# Side-chain swaps in a minibinder against a DsrE/DsrF family protein

The target was an intracellular sulfur oxidation protein of the DsrE/DsrF family from Pseudomonadota, or possibly one domain of it.

Target sequence: MTQDTQRPTLKVILHAPTAEAFERARSNATNLKRAAPDADVRIVANAQAVAAALDTAPSDLDALTWVCPNTLSRIGRDNREPLEVLDGPAVIEMARMQQAGWIYIRA

Starting binder, 72 residues: SPFDLADEMYEMTPEEQVKNIEENPEEWKAFFQKFMKDNSDSGKISIEELGALFQRLFGSEEAAEAFLKVLS

Predicted complex (target, then binder):
């Protein structure tokens, strides 16, 4: 057990289900990383936000952006690197993350 | 897939969400069963915790109540 177990790293899900929420999630991620540089921040996109993430110009935030594979399949699109793909449907994975201590924020 | 319905919910008003749940009870039962199966390595979630999670994810107290009724 490390010295940091007394104050665990902040782990945050920024959930974006719409294109507008996706843009807010990117701003929130930038602000959160600036305010808490050690925080583990993931943008999780499903529904309309997946297409938004695929269509947005490449960004430094792409590597912390996770897209729903169920949504990718539904809309017939392939992922683009370096966007990450969740292991399963976003709502399931977000529930698992919350049980693992991630804070859920609907962007 | 039942998760296609989940994506559609984010384009609906709360009233539309309730109607969707009430009109598609077998699909929402399938959503629940898949959800519980895929989270089997986690601690058990109570029905109250599930309702709160649903409300958080979809943003509607009314839809969460309708979902819990489908499960009861």
């Amino acid at each position: 057990m490390t010295q940091d177990t007394q104050r665990p790293t902040l782990k945050v899900i920024l959930h974006a289900p719409t294109a507008e929420a996706f843009e807010r999630a990117r701003s929130n991620a930038t602000n959160l990383k600036r305010a808490a540089p050690d925080a583990d921040v993931r943008i999780v996109a499903n529904a309309q936000a997946v297409a938004a993430a695929l269509d947005t110009a490449p960004s430094d935030l792409d590597a912390l952006t996770w897209v729903c594979p169920n949504t990718l399949s539904r809309i017939g699109r392939d992922n683009r690197e370096p966007l990450e793909v969740l292991d399963g449907p976003a709502v399931i994975e977000m529930a698992r993350m919350q049980q693992a201590g991630w804070i859920y924020i609907r962007a | 897939s039942p998760f296609d319905l989940a994506d559609e919910m984010y384009e609906m008003t709360p009233e539309e969400q309730v109607k969707n749940i009430e009109e598609n009870p077998e699909e929402w039962k399938a959503f629940f069963q898949k959800f519980m199966k895929d989270n089997s390595d986690s601690g058990k979630i109570s029905i109250e915790e599930l309702g709160a999670l649903f409300q958080r994810l979809f943003g509607s107290e009314e839809a969460a109540e309708a979902f819990l009724k489908v499960l009861s």

The site on the target included a largely nonpolar stretch formed by P89, V91, I92, M94 and A95, followed by the polar R96, Q98 and Q99. Strands supplied H15, Y104 and R106, loops supplied P17, N46 and A47, and helical segments added Q48, N70, T71 and R74. The starting binder met this surface mainly through helices 1, 3 and 4.

Each variant was made from the running best and compared with it. All structures, and all judgments of whether a swap raised, lowered or preserved binding, were computed rather than measured.

## Y10→M

Y10, in binder helix 1, lay against target H15, P17, A47 and R106. When binding was examined for the Y10→M variant, the predicted result was a large loss relative to the starting design.

The variant could not be placed reliably on the target, so its contacts were unknown. A flexible methionine may have been a poor substitute for the broad aromatic ring. The starting design remained the running best.

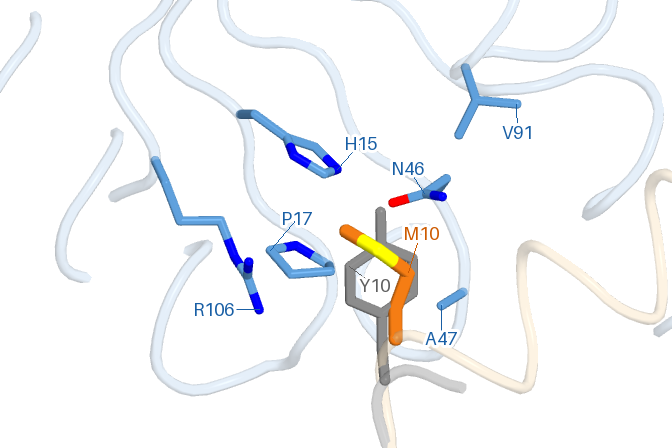
Y10→M laid onto the earlier design's pose, with the old side chain in gray, the new one in orange and target H15, P17, A47 and R106 among the residues in blue. In every panel, a dashed line is a polar contact in that particular model; a bond that most other predictions lack is treated as absent in the text.

## F58→I

F58, in binder helix 4, only grazed target R106. On assessment, the F58→I variant was predicted to outperform the running best.

I58 settled against target V91. Binder R56 gained a backbone hydrogen bond to target R106 as binder L57 lost one, and binder E11 lost its hydrogen bond to target Q48. The smaller, branched side chain probably fitted the nonpolar stretch better than the ring had. The swap was carried forward.

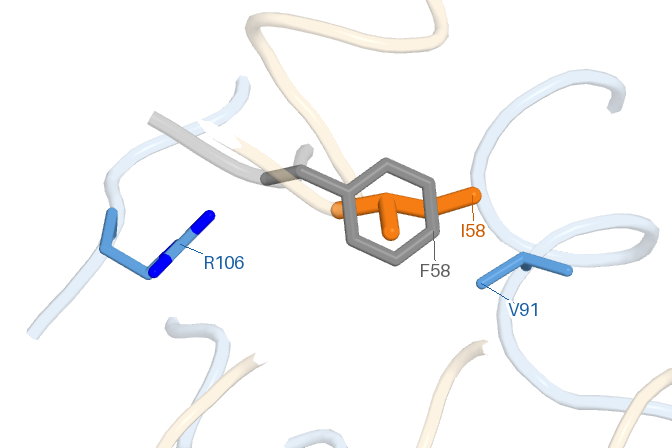
F58→I, shown with target V91 and R106.

## N39→L

N39, in binder helix 3, made only glancing contact with target I92, A95 and R96. With N39→L in place, the prediction was that the running best would be outperformed.

L39 rested on target A95. Asparagine's amide needs hydrogen-bond partners that an alanine methyl group cannot offer, so leucine was plausibly the better chemical match. L39 joined I58 in the running best.

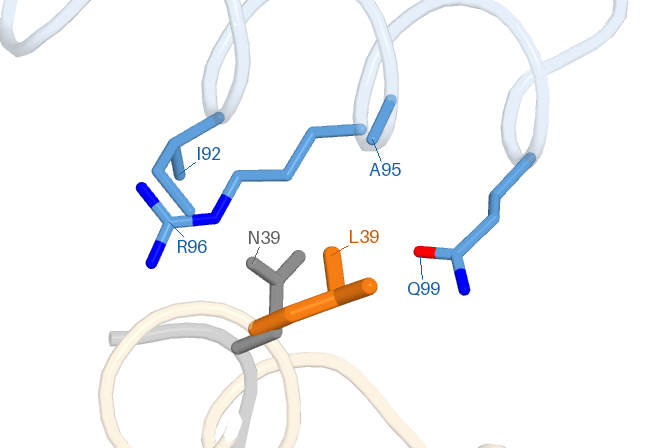
N39→L beside target I92, A95, R96 and Q99.

## F31→V

F31, in binder helix 3, had touched target V91 in the starting design but had no consistent target contact in the running best. The predicted effect of F31→V was much weaker binding.

No dependable bound arrangement emerged, and direct contacts did not explain the loss. The ring may have supported the binder's own fold, which valine, smaller and less suited to helices, might do poorly. F31 stayed.

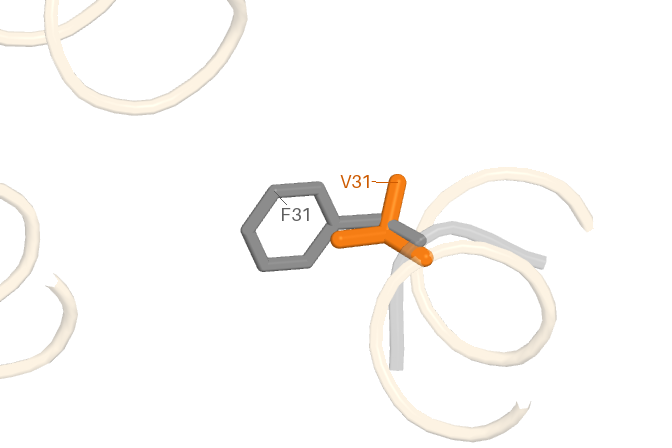
F31→V laid onto the earlier design's pose, with no target residue near enough to draw.

## R56→L

R56, in binder helix 4, hydrogen-bonded to target Q98, leaned on Y104 and made backbone hydrogen bonds to Y104 and R106. The R56→L swap greatly decreased the binder's predicted affinity.

The variant's position on the target was too uncertain for contacts to be read. Leucine lacks arginine's reach and polar tip, both of which probably helped it span target Y104 and Q98. The swap was dropped.

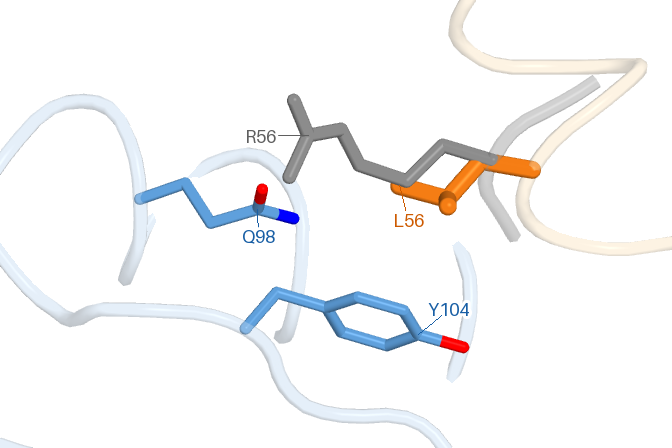
R56→L, shown with target Q98 and Y104.

## F3→A

F3, in binder helix 1, covered target P89, V91 and I92. Built into the running best, F3→A was predicted to loosen binding substantially.

A3 touched target N70 and P89 but no longer reached V91 or I92, and binder S1 lost its hydrogen bond to target N70. Binder K34, F35 and L39 gained contacts with target I92, A95 and R96, respectively, but these apparently could not replace the nonpolar surface buried by the ring. F3 was retained.

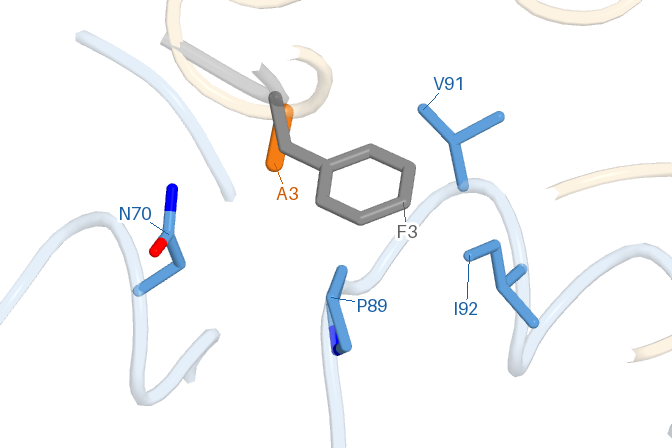
F3→A beside target N70, P89, V91 and I92.

## F32→G

F32, in binder helix 3, had no lasting contact with the target. Examination of the F32→G variant gave a predicted gain in binding over the running best.

G32 had no lasting contact either. Elsewhere, binder D7 gained a hydrogen bond to the backbone of target A47, binder Y10 gained one to target N46, and binder L57 met target V91. Removing a bulky group may have let the helices settle differently, although this was a tentative explanation, since glycine usually destabilizes helices. G32 was carried forward with I58 and L39.

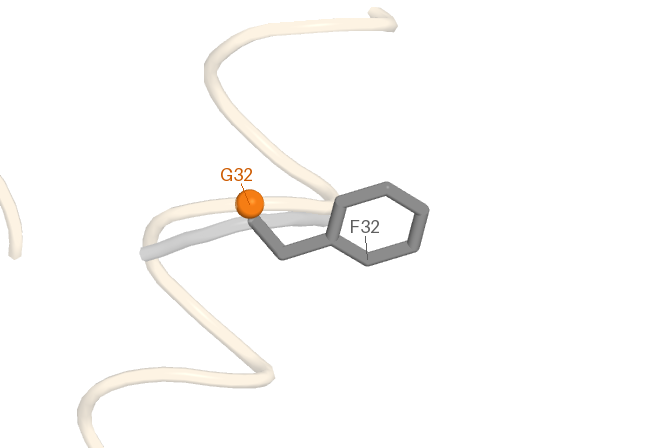
F32→G, with no target residue close enough to show.

## Y10→D

Binder Y10 now hydrogen-bonded to target N46 while lying against H15, P17, A47 and R106. Once assessed, the Y10→D variant was expected to underperform the running best by a wide margin.

D10 touched target P17 and formed a salt bridge with R106, but the position's other contacts vanished. Binder D7 also lost its bond to the backbone of target A47 and its packing against R74. A charge pair apparently could not make up for the ring's broad coverage, and Y10 stayed.

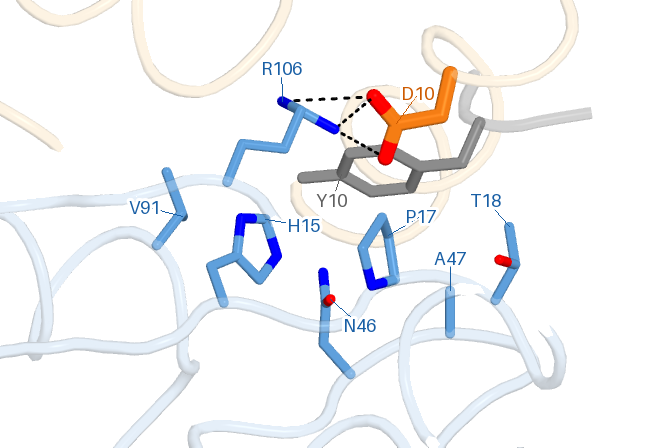
Y10→D among target residues including H15, P17, N46, A47 and R106.

## F3→D

Binder F3 still sat on target P89, V91 and I92. If F3→D went ahead, the prediction ran, the running best would remain by far the better binder.

Like alanine, D3 reached only target N70 and P89. Binder D4 gained a salt bridge with target R74, but binder S1 lost its bond to target N70, and binder D7 lost its backbone bond to target A47 and its packing on R74. Both swaps at this position suggested a need for nonpolar bulk over target V91 and I92. F3 was kept.

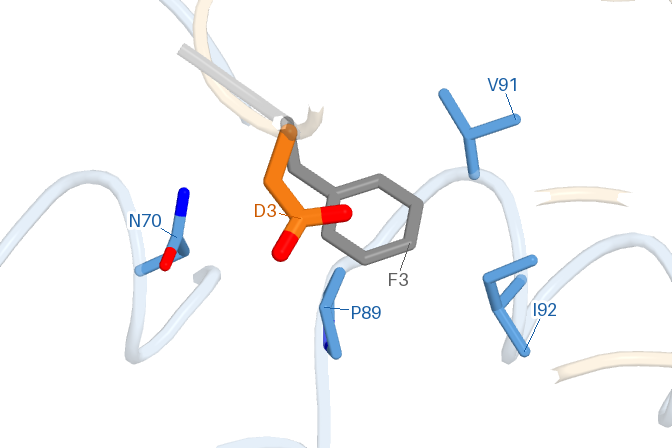
F3→D, shown with target N70, P89, V91 and I92.

## S42→Q

S42, in binder helix 3, just brushed target R96 and Q99. The computed effect of S42→Q was that binding became neither appreciably stronger nor weaker.

Q42 brushed only target Q99, and binder Y10 lost its hydrogen bond to target N46. Exchanging neutral polar side chains at the rim of the interface probably mattered little. The running best was unchanged.

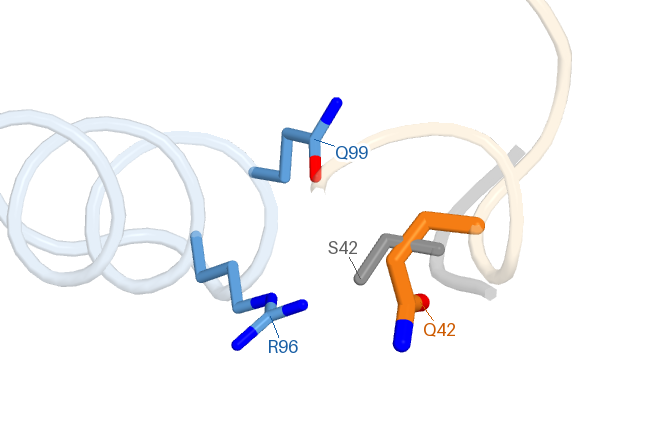
S42→Q beside target R96 and Q99.

## D38→W

D38, in binder helix 3, pressed against target I92 and made a backbone hydrogen bond to R96. Within the binder, D38→W decreased the modelled affinity for the target.

W38 kept both interactions and also reached target P89, while binder F31 regained contact with target V91. The contacts therefore did not explain the decline. One possibility was that aspartate's negative charge had been useful near the positive target R96. D38 remained.

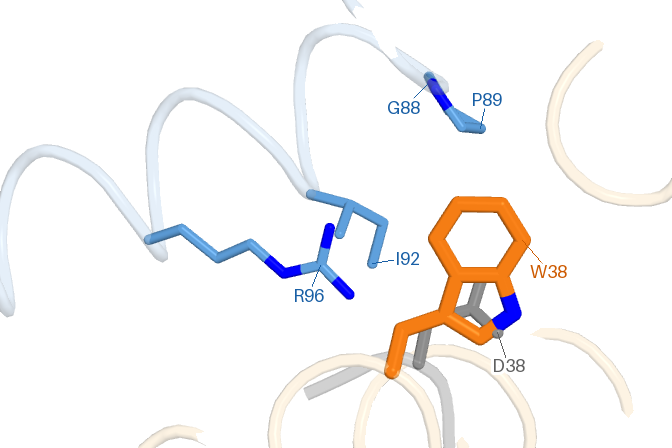
D38→W, shown with target G88, P89, I92 and R96.

## R56→H

Binder R56 still engaged target Q98, Y104 and R106. Introduced into the running best, R56→H loosened predicted binding.

H56 preserved the hydrogen bond to target Q98, the packing on Y104 and the backbone bond to R106. The backbone bond to Y104 disappeared, as did the bond from binder Y10 to target N46. Histidine's polar ring seemed to do part of arginine's job, consistent with a milder setback than leucine had caused. Arginine was retained.

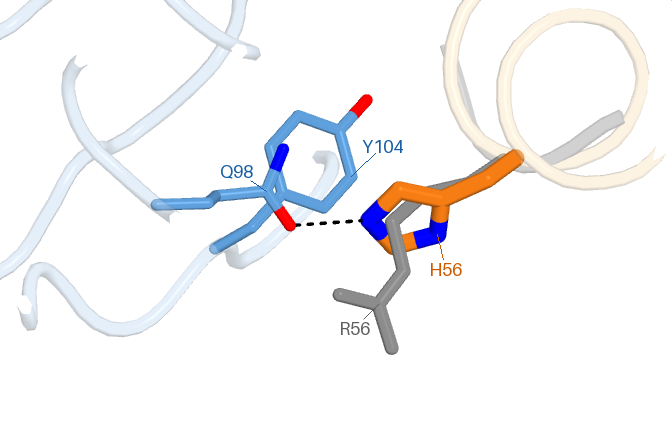
R56→H beside target Q98 and Y104.

## Y10→M alongside G32, L39 and I58

Y10→M was next made in the updated binder, where the tyrosine contacted target H15, P17, N46, A47 and R106. Binding was examined, and the computed result was a large loss relative to the running best.

M10 held on to target H15 and P17 only. Binder D7 picked up a hydrogen bond to target N46, but binder R56 lost its backbone bond to target Y104, and binder I58 left target V91. As in the starting design, nonpolar character alone seemed insufficient without the ring's shape. The swap was set aside.

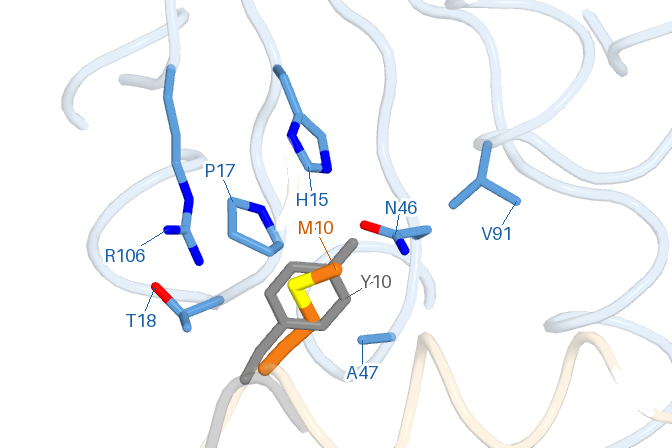
Y10→M among target residues including H15, P17, N46, A47 and R106.

## D38→V

Binder D38 lay on target I92, with a backbone hydrogen bond to R96. When D38→V was assessed, the variant was predicted to fall far short of the running best.

V38 kept the contact with target I92 but lost the bond to R96. Valine branches close to the backbone and may have disturbed the local helix geometry, besides removing the negative charge as tryptophan had. D38 stayed.

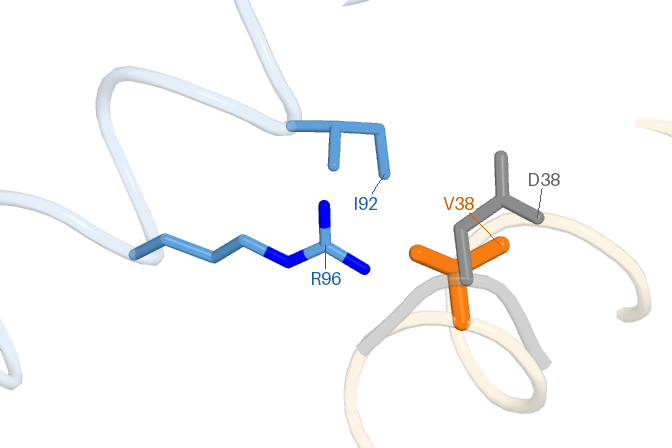
D38→V, shown with target I92 and R96.

## E11→R

E11, in binder helix 1, rested against target Q48. Were E11→R made, the running best was expected to be roughly matched as a binder.

R11 rested against the same residue. Both side chains are long and target Q48 is uncharged, which may explain why reversing the charge made little difference. The running best kept E11.

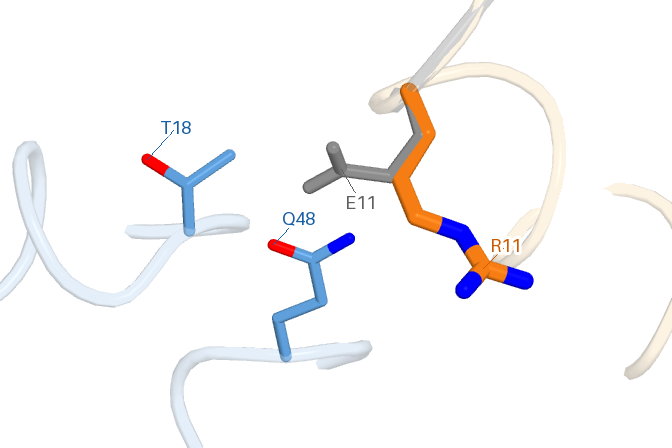
E11→R beside target T18 and Q48.

## Y10→T

Binder Y10 spanned target H15, P17, A47 and R106 and hydrogen-bonded to N46. The expected effect of Y10→T was far weaker binding.

T10 touched target P17 and A47 and hydrogen-bonded to Q48, while binder D7 gained a bond to target N46. Contact with target H15 and R106 was lost at this position, suggesting that a hydroxyl on a short side chain could not stand in for the ring. The swap was not kept.

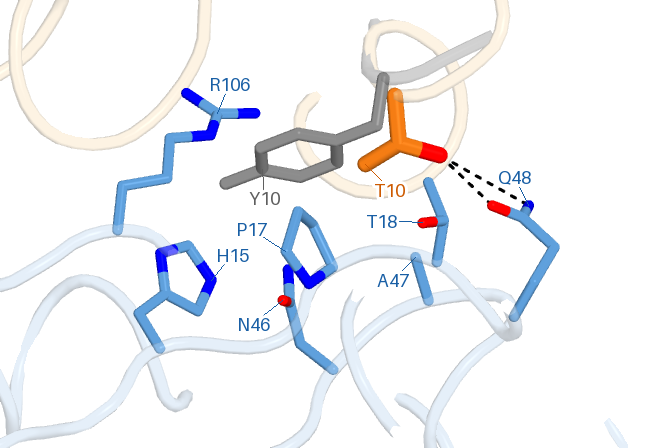
Y10→T among target residues including H15, P17, N46, A47, Q48 and R106.

## The design with F32→G, N39→L and F58→I

The best design overall carried these three swaps. It was predicted to bind far better than the starting design, and its interface was modelled with confidence.

Final sequence: SPFDLADEMYEMTPEEQVKNIEENPEEWKAFGQKFMKDLSDSGKISIEELGALFQRLIGSEEAAEAFLKVLS

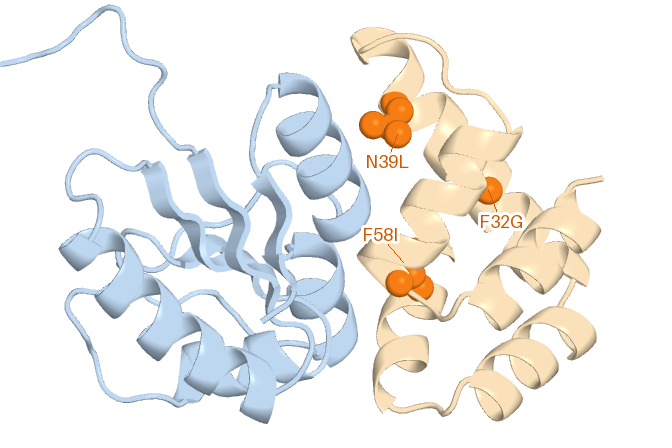
The final complex, with the target in pale blue, the binder in pale orange and the side chains that differ from the start as orange spheres.

## What this target wanted from a binder

The predictions favored aromatic anchors in binder helix 1: F3 over target P89, V91 and I92, and Y10 against target H15, P17, A47 and R106. Nearby, binder S1, D4 and D7 formed a polar network with target N70, T71 and R74, although no swap tested those positions.

Along the target's nonpolar stretch, the predictions favored aliphatic side chains at binder positions 39 and 58, beside the untested F35, L53 and L57. At its polar border, they favored binder D38 near target R96 and the long, hydrogen-bonding binder R56 across target Q98 and Y104. Away from steady target contact, phenylalanine was preferred to valine at binder position 31, and glycine to phenylalanine at 32. Binder positions 11 and 42 each tolerated the polar swap tried there.

The changes to avoid, on these predictions, were replacing the binder's rings at 3, 10 or 31 with smaller side chains, shortening R56, and putting a nonpolar residue at 38. An added salt bridge or hydrogen bond did not compensate for a lost aromatic anchor.